Substitutions in a minibinder against the DNA-binding protein Dps

Target, non-specific DNA-binding protein Dps: MEAEQIGLVDTEVRPIVDELNDYLANYHIHYQKLRGAHWNVKGKSFFTLHVKFEELYTNAVATIDELAERVLTLGKAPLSRYQDYIETATIKEINTIGVEDVQLVEAILEDFTALIEMERKLMESTAAHGDDGTNDMINRFMQFKEKNTWMLRAFCGKS

Starting binder, 81 residues: DIWSLSEEDMGEIMKKILDLENADNLEELGRRAYEVVKFIYEVTGEENAEERAEFIKMFGEVFKMKLKQLEEEEEEEEEEQ

In silico complex, binder last:
């Protein structure tokens, strides 16, 4: 078992992996929402948001890969089907066609709130079970979203 | 702190980039471009050089798109005459 090979107890790792797979599913829904927002954004902030949404989805795909690789490191398998993501995620898809630019930003900020909540829960679970590797990884993902919350709020005229 | 820039400075950078996007002509675009870059360098140093690079990259991409837009608008106006 790979978990024991890195000093973790298998029965304590399973709940963490379940949480990671839930989080992974939600990140995929968020990722595609960002891509849709990037493609379909219109309005007064088009150029700036076009660039910003691309930066965000580029980070999201890297985050997804790191997250899936961590599940493998813990000796388990990441969810890998679109159907799995849709059935598992609590973050909802949106149709990005015809959505006003500020509303796209608000939808992404809602995703950030949900993802940060999952990250704080994961940090509690991983700390309780001594999974320092996962805890550190999740903290980095959370800090990225905290930073970008401030920048995205500037687009909405709220600071 | 992972961010050495204040919330206020980050917000001001973003606001100035939005102002760039709304420039009405090439002269105004040039003046606003200067103000964005000047401010980024005033509020950043060696301790946040990576953040500076990210903002400069974003500025450059928005600037190129706005320049192209203004050039296309000029061509359309000439065709309508």
């Amino acid at each position: 078992m790979e978990a024991e090979q890195i000093g973790l107890v298998d029965t304590e790792v399973r709940p963490i992996v379940d949480e990671l797979n839930d989080y992974l599913a939600n990140y995929h829904i968020h990722y595609q929402k960002l891509r849709g927002a990037h493609w379909n954004v219109k309005g007064k902030s088009f150029f700036t948001l076009h660039v910003k949404f691309e930066e965000l989805y580029t980070n999201a795909v890297a985050t997804i890969d790191e997250l899936a690789e961590r599940v493998l490191t813990l000796g388990k398998a990441p969810l890998s089907r679109y159907q799995d993501y849709i059935e598992t995620a609590t973050i909802k898809e949106i149709n990005t066609i015809g959505v006003e630019d500020v509303q796209l930003v608000e939808a992404i900020l809602e995703d950030f709130t949900a993802l940060i909540e999952m990250e704080r829960k994961l940090m509690e679970s991983t700390a309780a079970h001594g999974d320092d590797g996962t805890n550190d990884m999740i903290n980095r993902f959370m800090q990225f979203k905290e930073k970008n919350t401030w920048m995205l709020r500037a687009f909405c005229g709220k600071s | 702190d992972i961010w050495s820039l204040s919330e206020e400075d980050m917000g001001e950078i973003m606001k100035k980039i939005l102002d760039l996007e709304n420039a009405d002509n090439l002269e105004e675009l040039g003046r606003r471009a200067y103000e964005v870059v000047k401010f980024i360098y005033e509020v950043t140093g060696e301790e946040n050089a990576e953040e500076r690079a990210e903002f400069i990259k974003m500025f450059g991409e928005v600037f190129k798109m706005k320049l192209k837009q203004l050039e296309e608008e000029e061509e359309e106006e000439e065709e309508e005459q």

The site comprised two stretches of Dps: a loop and helix spanning K44 to E55, and a helical face bearing K147, W150, M151 and F155. The binder met both mainly through its first and third helices. No binder was made or assayed, and all structures and outcomes were computed.

The first design combined E7K and E21D in helix 1. Binder E7 touched target W150, while E21 lay against target S45 and F47 and hydrogen-bonded to the F46–T48 backbone and the T48 side chain. With both substitutions in place, predicted binding matched that of the parent, the best design so far. K7 and D21 preserved these contacts, but neither was carried forward.

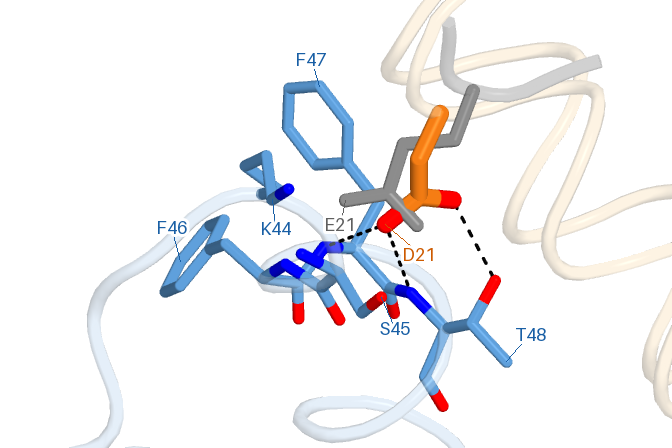
E21D beside target K44–T48, with the old side chain gray, the new one orange and target residues blue. The close-ups each come from a single predicted structure, whose polar contacts are dashed; some don't hold up in repeat predictions, and the text doesn't count them.

E21A was tried with K66I, replacing the hydrogen-bonding glutamate and a helix 3 lysine that touched target F47. Modelled binding dropped, and the binder could not be placed reliably. Alanine cannot form side-chain hydrogen bonds, a plausible cause, although K66I may have contributed.

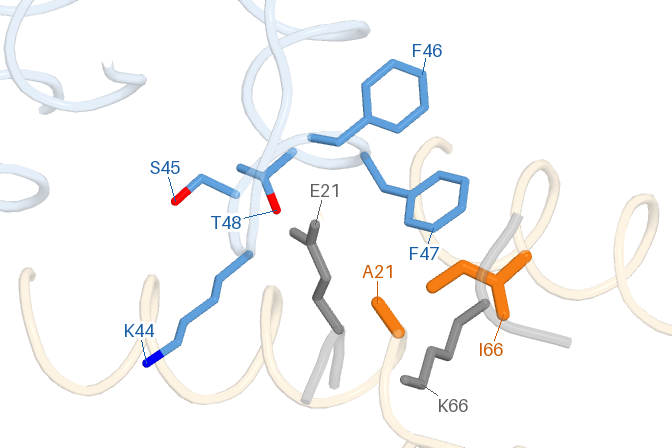
E21A and K66I beside target K44–T48.

E7K alone reversed the charge next to target W150. The interaction was predicted to be essentially unaffected, and the parent stayed. K7 still touched the indole ring, suggesting that this contact relied on the aliphatic stem common to lysine and glutamate.

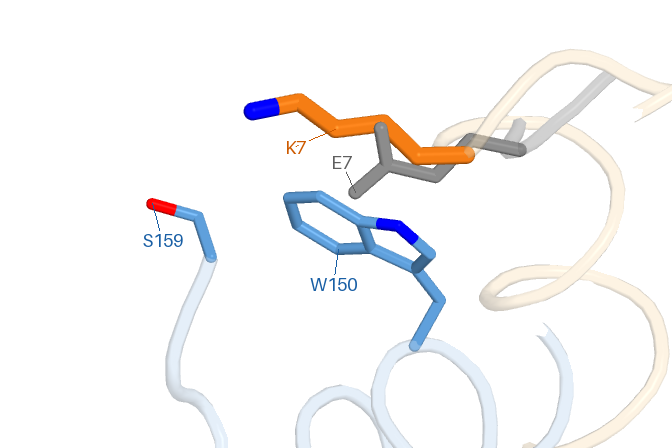
E7K beside target W150 and S159.

W3D replaced a binder loop tryptophan resting on target K147, and E21L replaced the carboxylate facing target F46–T48. The pair counted as a loss for predicted binding and gave no dependable bound structure. Leucine's inability to hydrogen-bond through its side chain, or the missing tryptophan contact, could have been responsible.

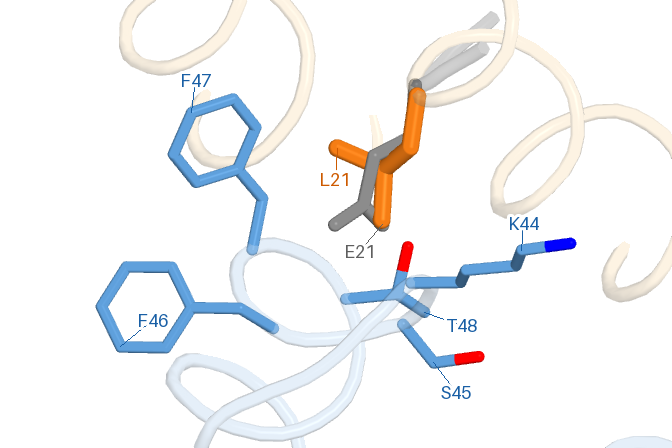
E21L overlaid on the parent's pose, with target K44–T48.

E21D alone shortened the side chain reaching target F46–T48. With it in place, the binder equalled the parent in predicted binding, and the parent was kept. D21 made the same hydrogen bonds, probably because either carboxylate can cap the exposed backbone NH groups at the start of this target helix.

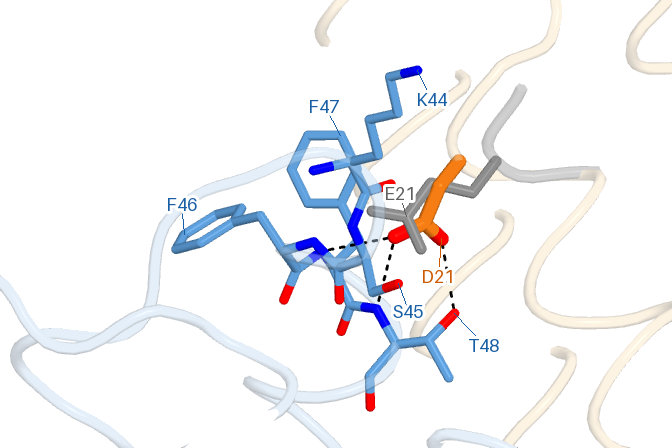
E21D beside target K44–T48.

M10Y was tried in helix 1, where the methionine touched target W150. Computed binding rose sharply, and this design became the parent. Y10 contacted target K147 and M151 as well as W150. Its broad ring probably filled the space among them better than the slender, flexible methionine had.

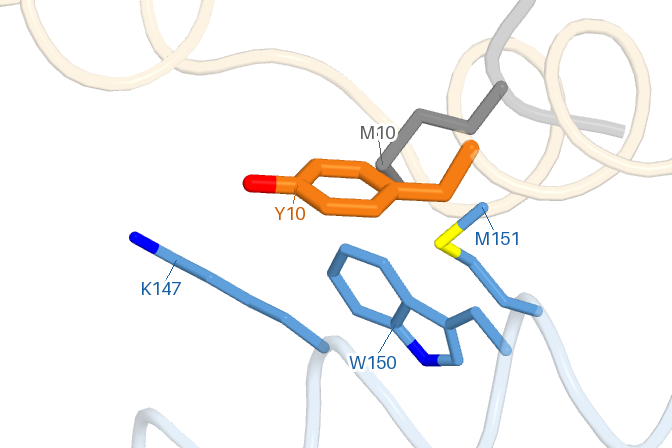
M10Y beside target K147, W150 and M151.

E21Y and V62Q altered the capping glutamate and a helix 3 valine seated against target F47 and V51. Under this variant, the interaction was predicted to be strongly disfavoured, with no reliable placement of the binder. Losing the carboxylate and bringing a polar amide to a hydrophobic patch were both plausible costs.

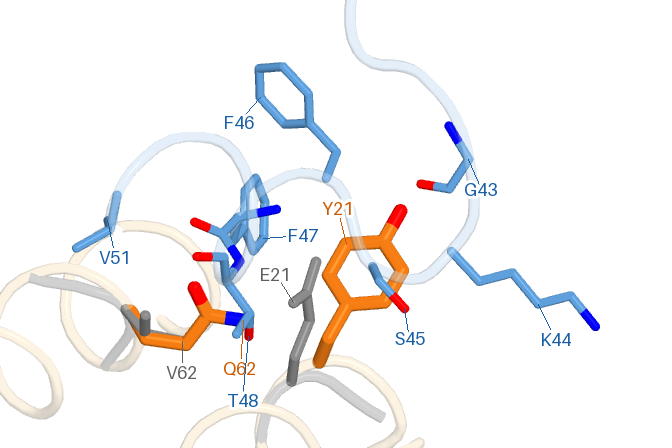
E21Y and V62Q overlaid on the parent's pose, with target G43–T48 and V51.

E7R was paired with E21D at the capping position. In this parent, binder E7 touched target W150 and also formed a salt bridge with target R153. The pair amounted to a large loss in predicted binding. D21 kept its hydrogen bonds and R7 still met W150, but the bridge disappeared, as did the contact between binder Y10 and W150. Since E21D had been neutral earlier, arginine near R153 was the likelier cause, though it was not isolated.

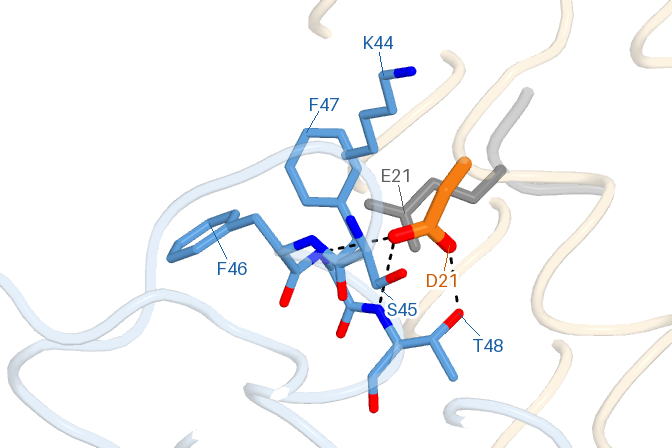
E21D beside target K44–T48.

E61T removed a helix 3 carboxylate that touched target V51 and lay near the similarly charged target E54 and E55. With threonine in place, the binder was predicted to underperform the parent. T61 still met V51, and binder M58 gained target T48, but binder M14 and L18 lost T48 and binder V62 lost V51. This repacking may have outweighed any relief from repulsion.

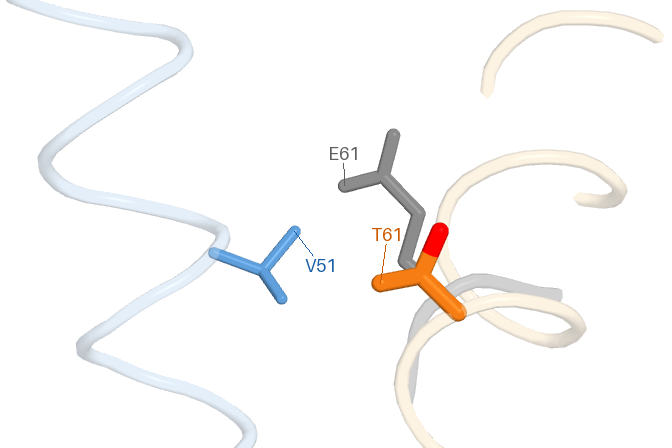
E61T beside target V51.

E7D and E51D were tried together, shortening binder glutamates that formed salt bridges with target R153 and K147, respectively. Modelled binding fell steeply. D51 kept its bridge, whereas D7 touched and hydrogen-bonded to target W150 but no longer paired with R153. Shorter reach may have mattered, although the two effects could not be separated.

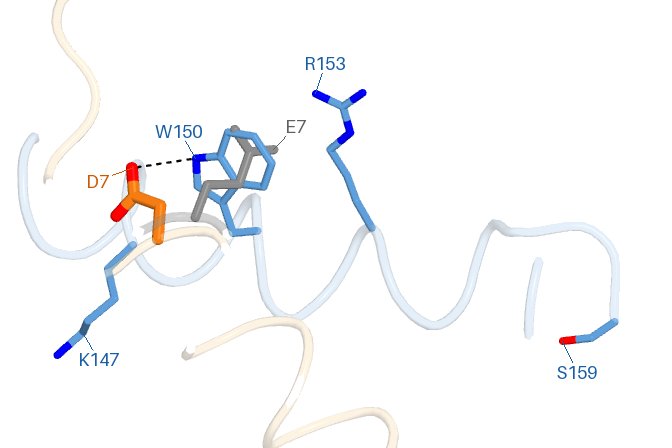
E7D beside target K147, W150 and R153.

E7K was next combined with M58F. Binder E7 engaged target W150 and R153, and M58 in helix 3 lay against target V51, K52 and E55. The interaction was predicted to be favoured, and the design became the parent, retaining Y10. F58 contacted target T48, V51, K52 and M151, spanning both stretches of the site. Binder I13 gained M151 and binder E54 formed a salt bridge with target K147, while binder I17 lost T48. K7 kept W150 without the R153 bridge, so that bridge was not indispensable. The added ring offered a plausible explanation, but M58F was never examined alone.

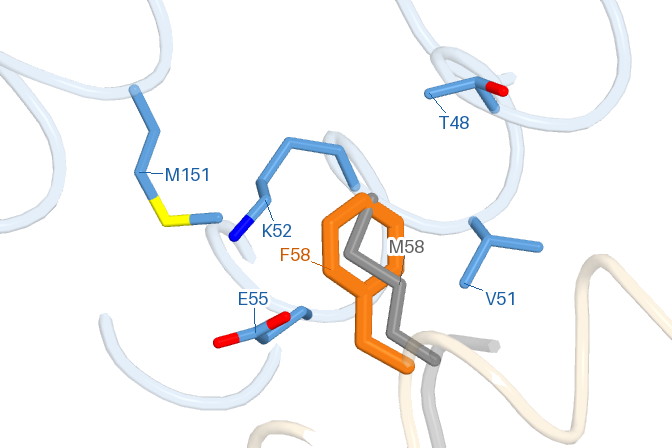
M58F beside target T48, V51, K52, E55 and M151.

K66G removed a helix 3 side chain that rested on target F47. It registered as a large loss for predicted binding, and no trustworthy complex emerged. Glycine offers the ring no side chain and tends to destabilize helices, either of which could explain the result.

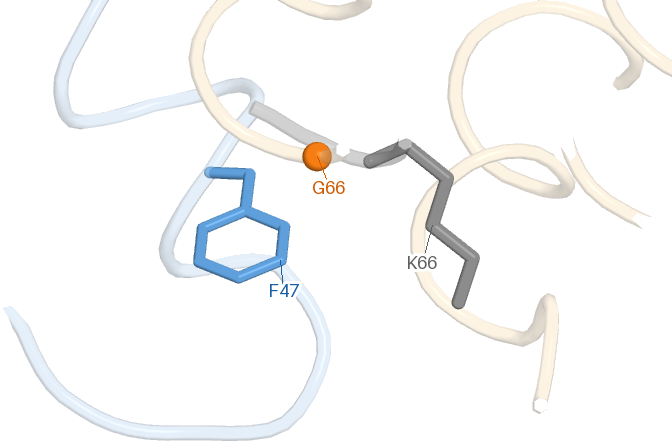
K66G beside target F47.

L18V shortened a helix 1 residue touching target T48 and F155. With valine in place, computed binding was level with the parent, which was retained. V18 kept F155 but lost T48, while binder I2 and W3 reached target Q143. A smaller hydrophobic residue apparently sufficed here.

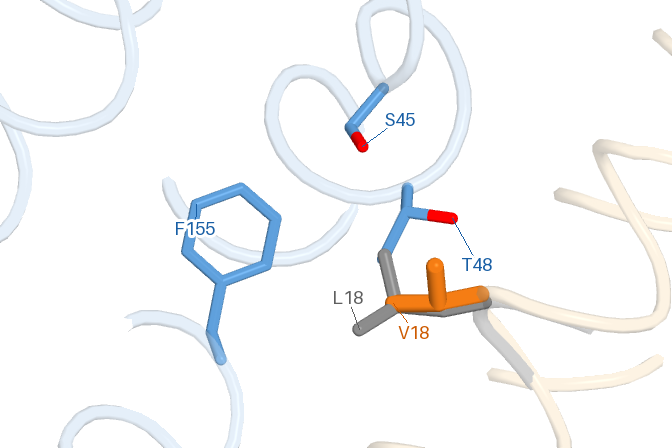
L18V beside target S45, T48 and F155.

E21D was tried with Q69H, changing the cap and a helix 3 glutamine against target F47. Modelled binding held steady, and neither substitution was kept. D21 preserved the hydrogen bonds and H69 still touched F47, so both appeared to fill their predecessors' roles despite small shifts elsewhere.

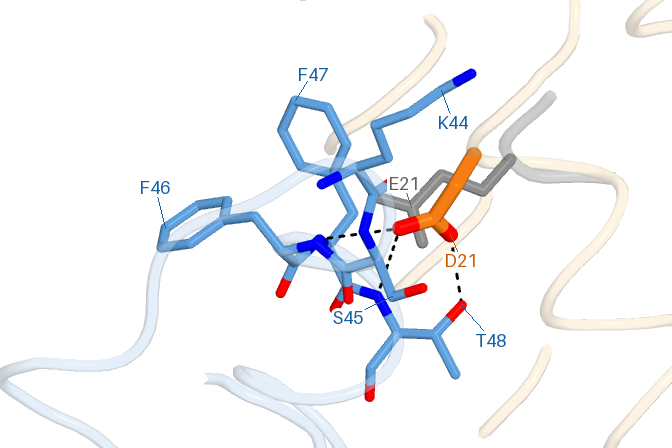
E21D beside target K44–T48.

E21D was then paired with M65L, at another binder position contacting target F47. The predicted interaction was about the same, leaving the parent unchanged. The cap persisted and L65 met F47, consistent with one aliphatic side chain standing in for another.

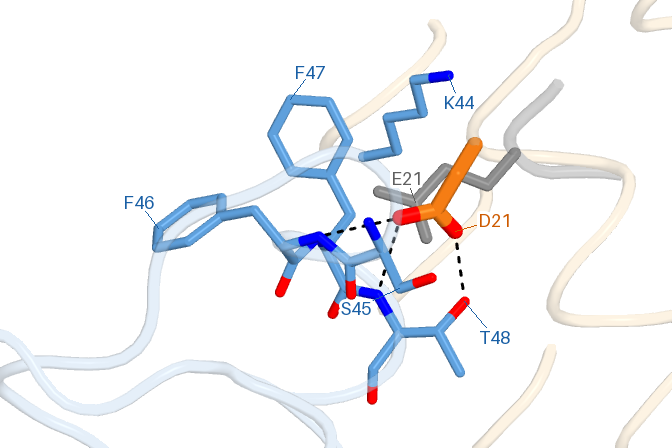
E21D beside target K44–T48.

E21W exchanged the carboxylate bonded to target F46–T48 for an indole. It proved a severe loss for predicted binding, and the binder's position became uncertain. This single substitution showed the sensitivity of position 21, probably because tryptophan is bulky and its side chain cannot accept the backbone hydrogen bonds.

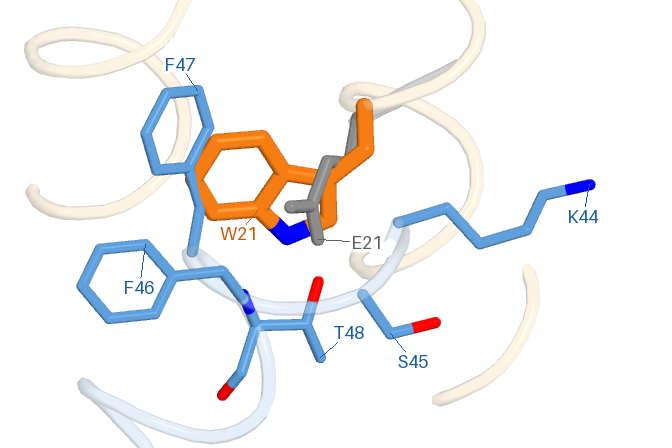
E21W overlaid on the parent's pose, with target K44–T48.

A49P changed a helix 3 alanine that had no persistent contact with Dps. With proline in place, the binder was predicted to match the parent, and the substitution was not adopted. P49 likewise stayed off the target, while binder I17 regained target T48. The contacts did not explain why proline, often a helix breaker, was tolerated.

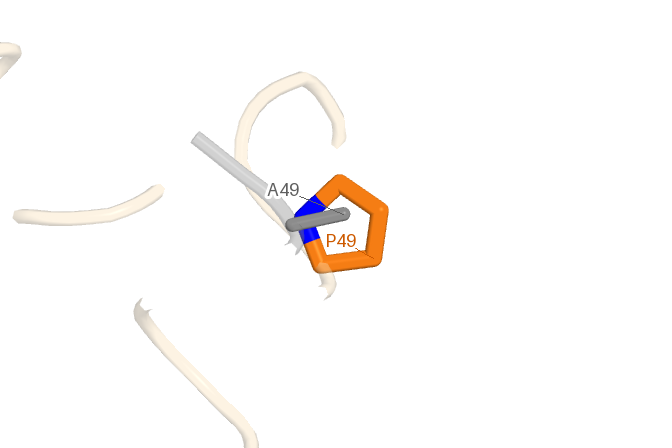
A49P, with no target residue near enough to be drawn.

The best design carried E7K, M10Y and M58F. It had a confidently modelled interface and was predicted to bind far better than the starting binder.

Final binder: DIWSLSKEDYGEIMKKILDLENADNLEELGRRAYEVVKFIYEVTGEENAEERAEFIKFFGEVFKMKLKQLEEEEEEEEEEQ

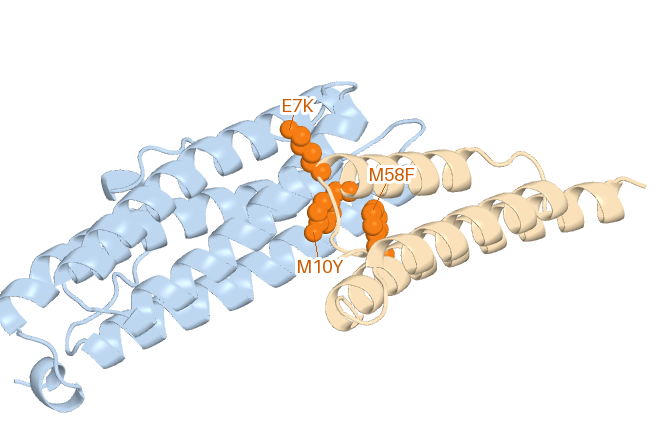
The final complex, with Dps pale blue, the binder pale orange and side chains differing from the start as orange spheres.

Overall, the predictions favoured a carboxylate, glutamate or aspartate, at binder position 21 to cap target F46–T48. They favoured tyrosine at binder position 10, against target K147, W150 and M151, and phenylalanine at 58, bridging the two target helices, although the latter was assessed only alongside K7. Hydrophobic binder residues at 13, 14, 18 and 55 covered target M151 and F155, with valine tolerated at 18. Binder positions 62, 65, 66 and 69 surrounded target F47, with leucine accepted at 65 and histidine at 69, and binder E51 and E54 paired with target K147.

The predictions disfavoured every design with a nonpolar or aromatic residue at binder position 21, as well as glycine at 66 and threonine at 61. Binder position 7 accepted lysine against target W150, whereas arginine and aspartate appeared only in pairs that fared much worse. W3D, E51D, V62Q and K66I likewise occurred only in unfavourable pairs, which argued for caution without establishing their individual effects.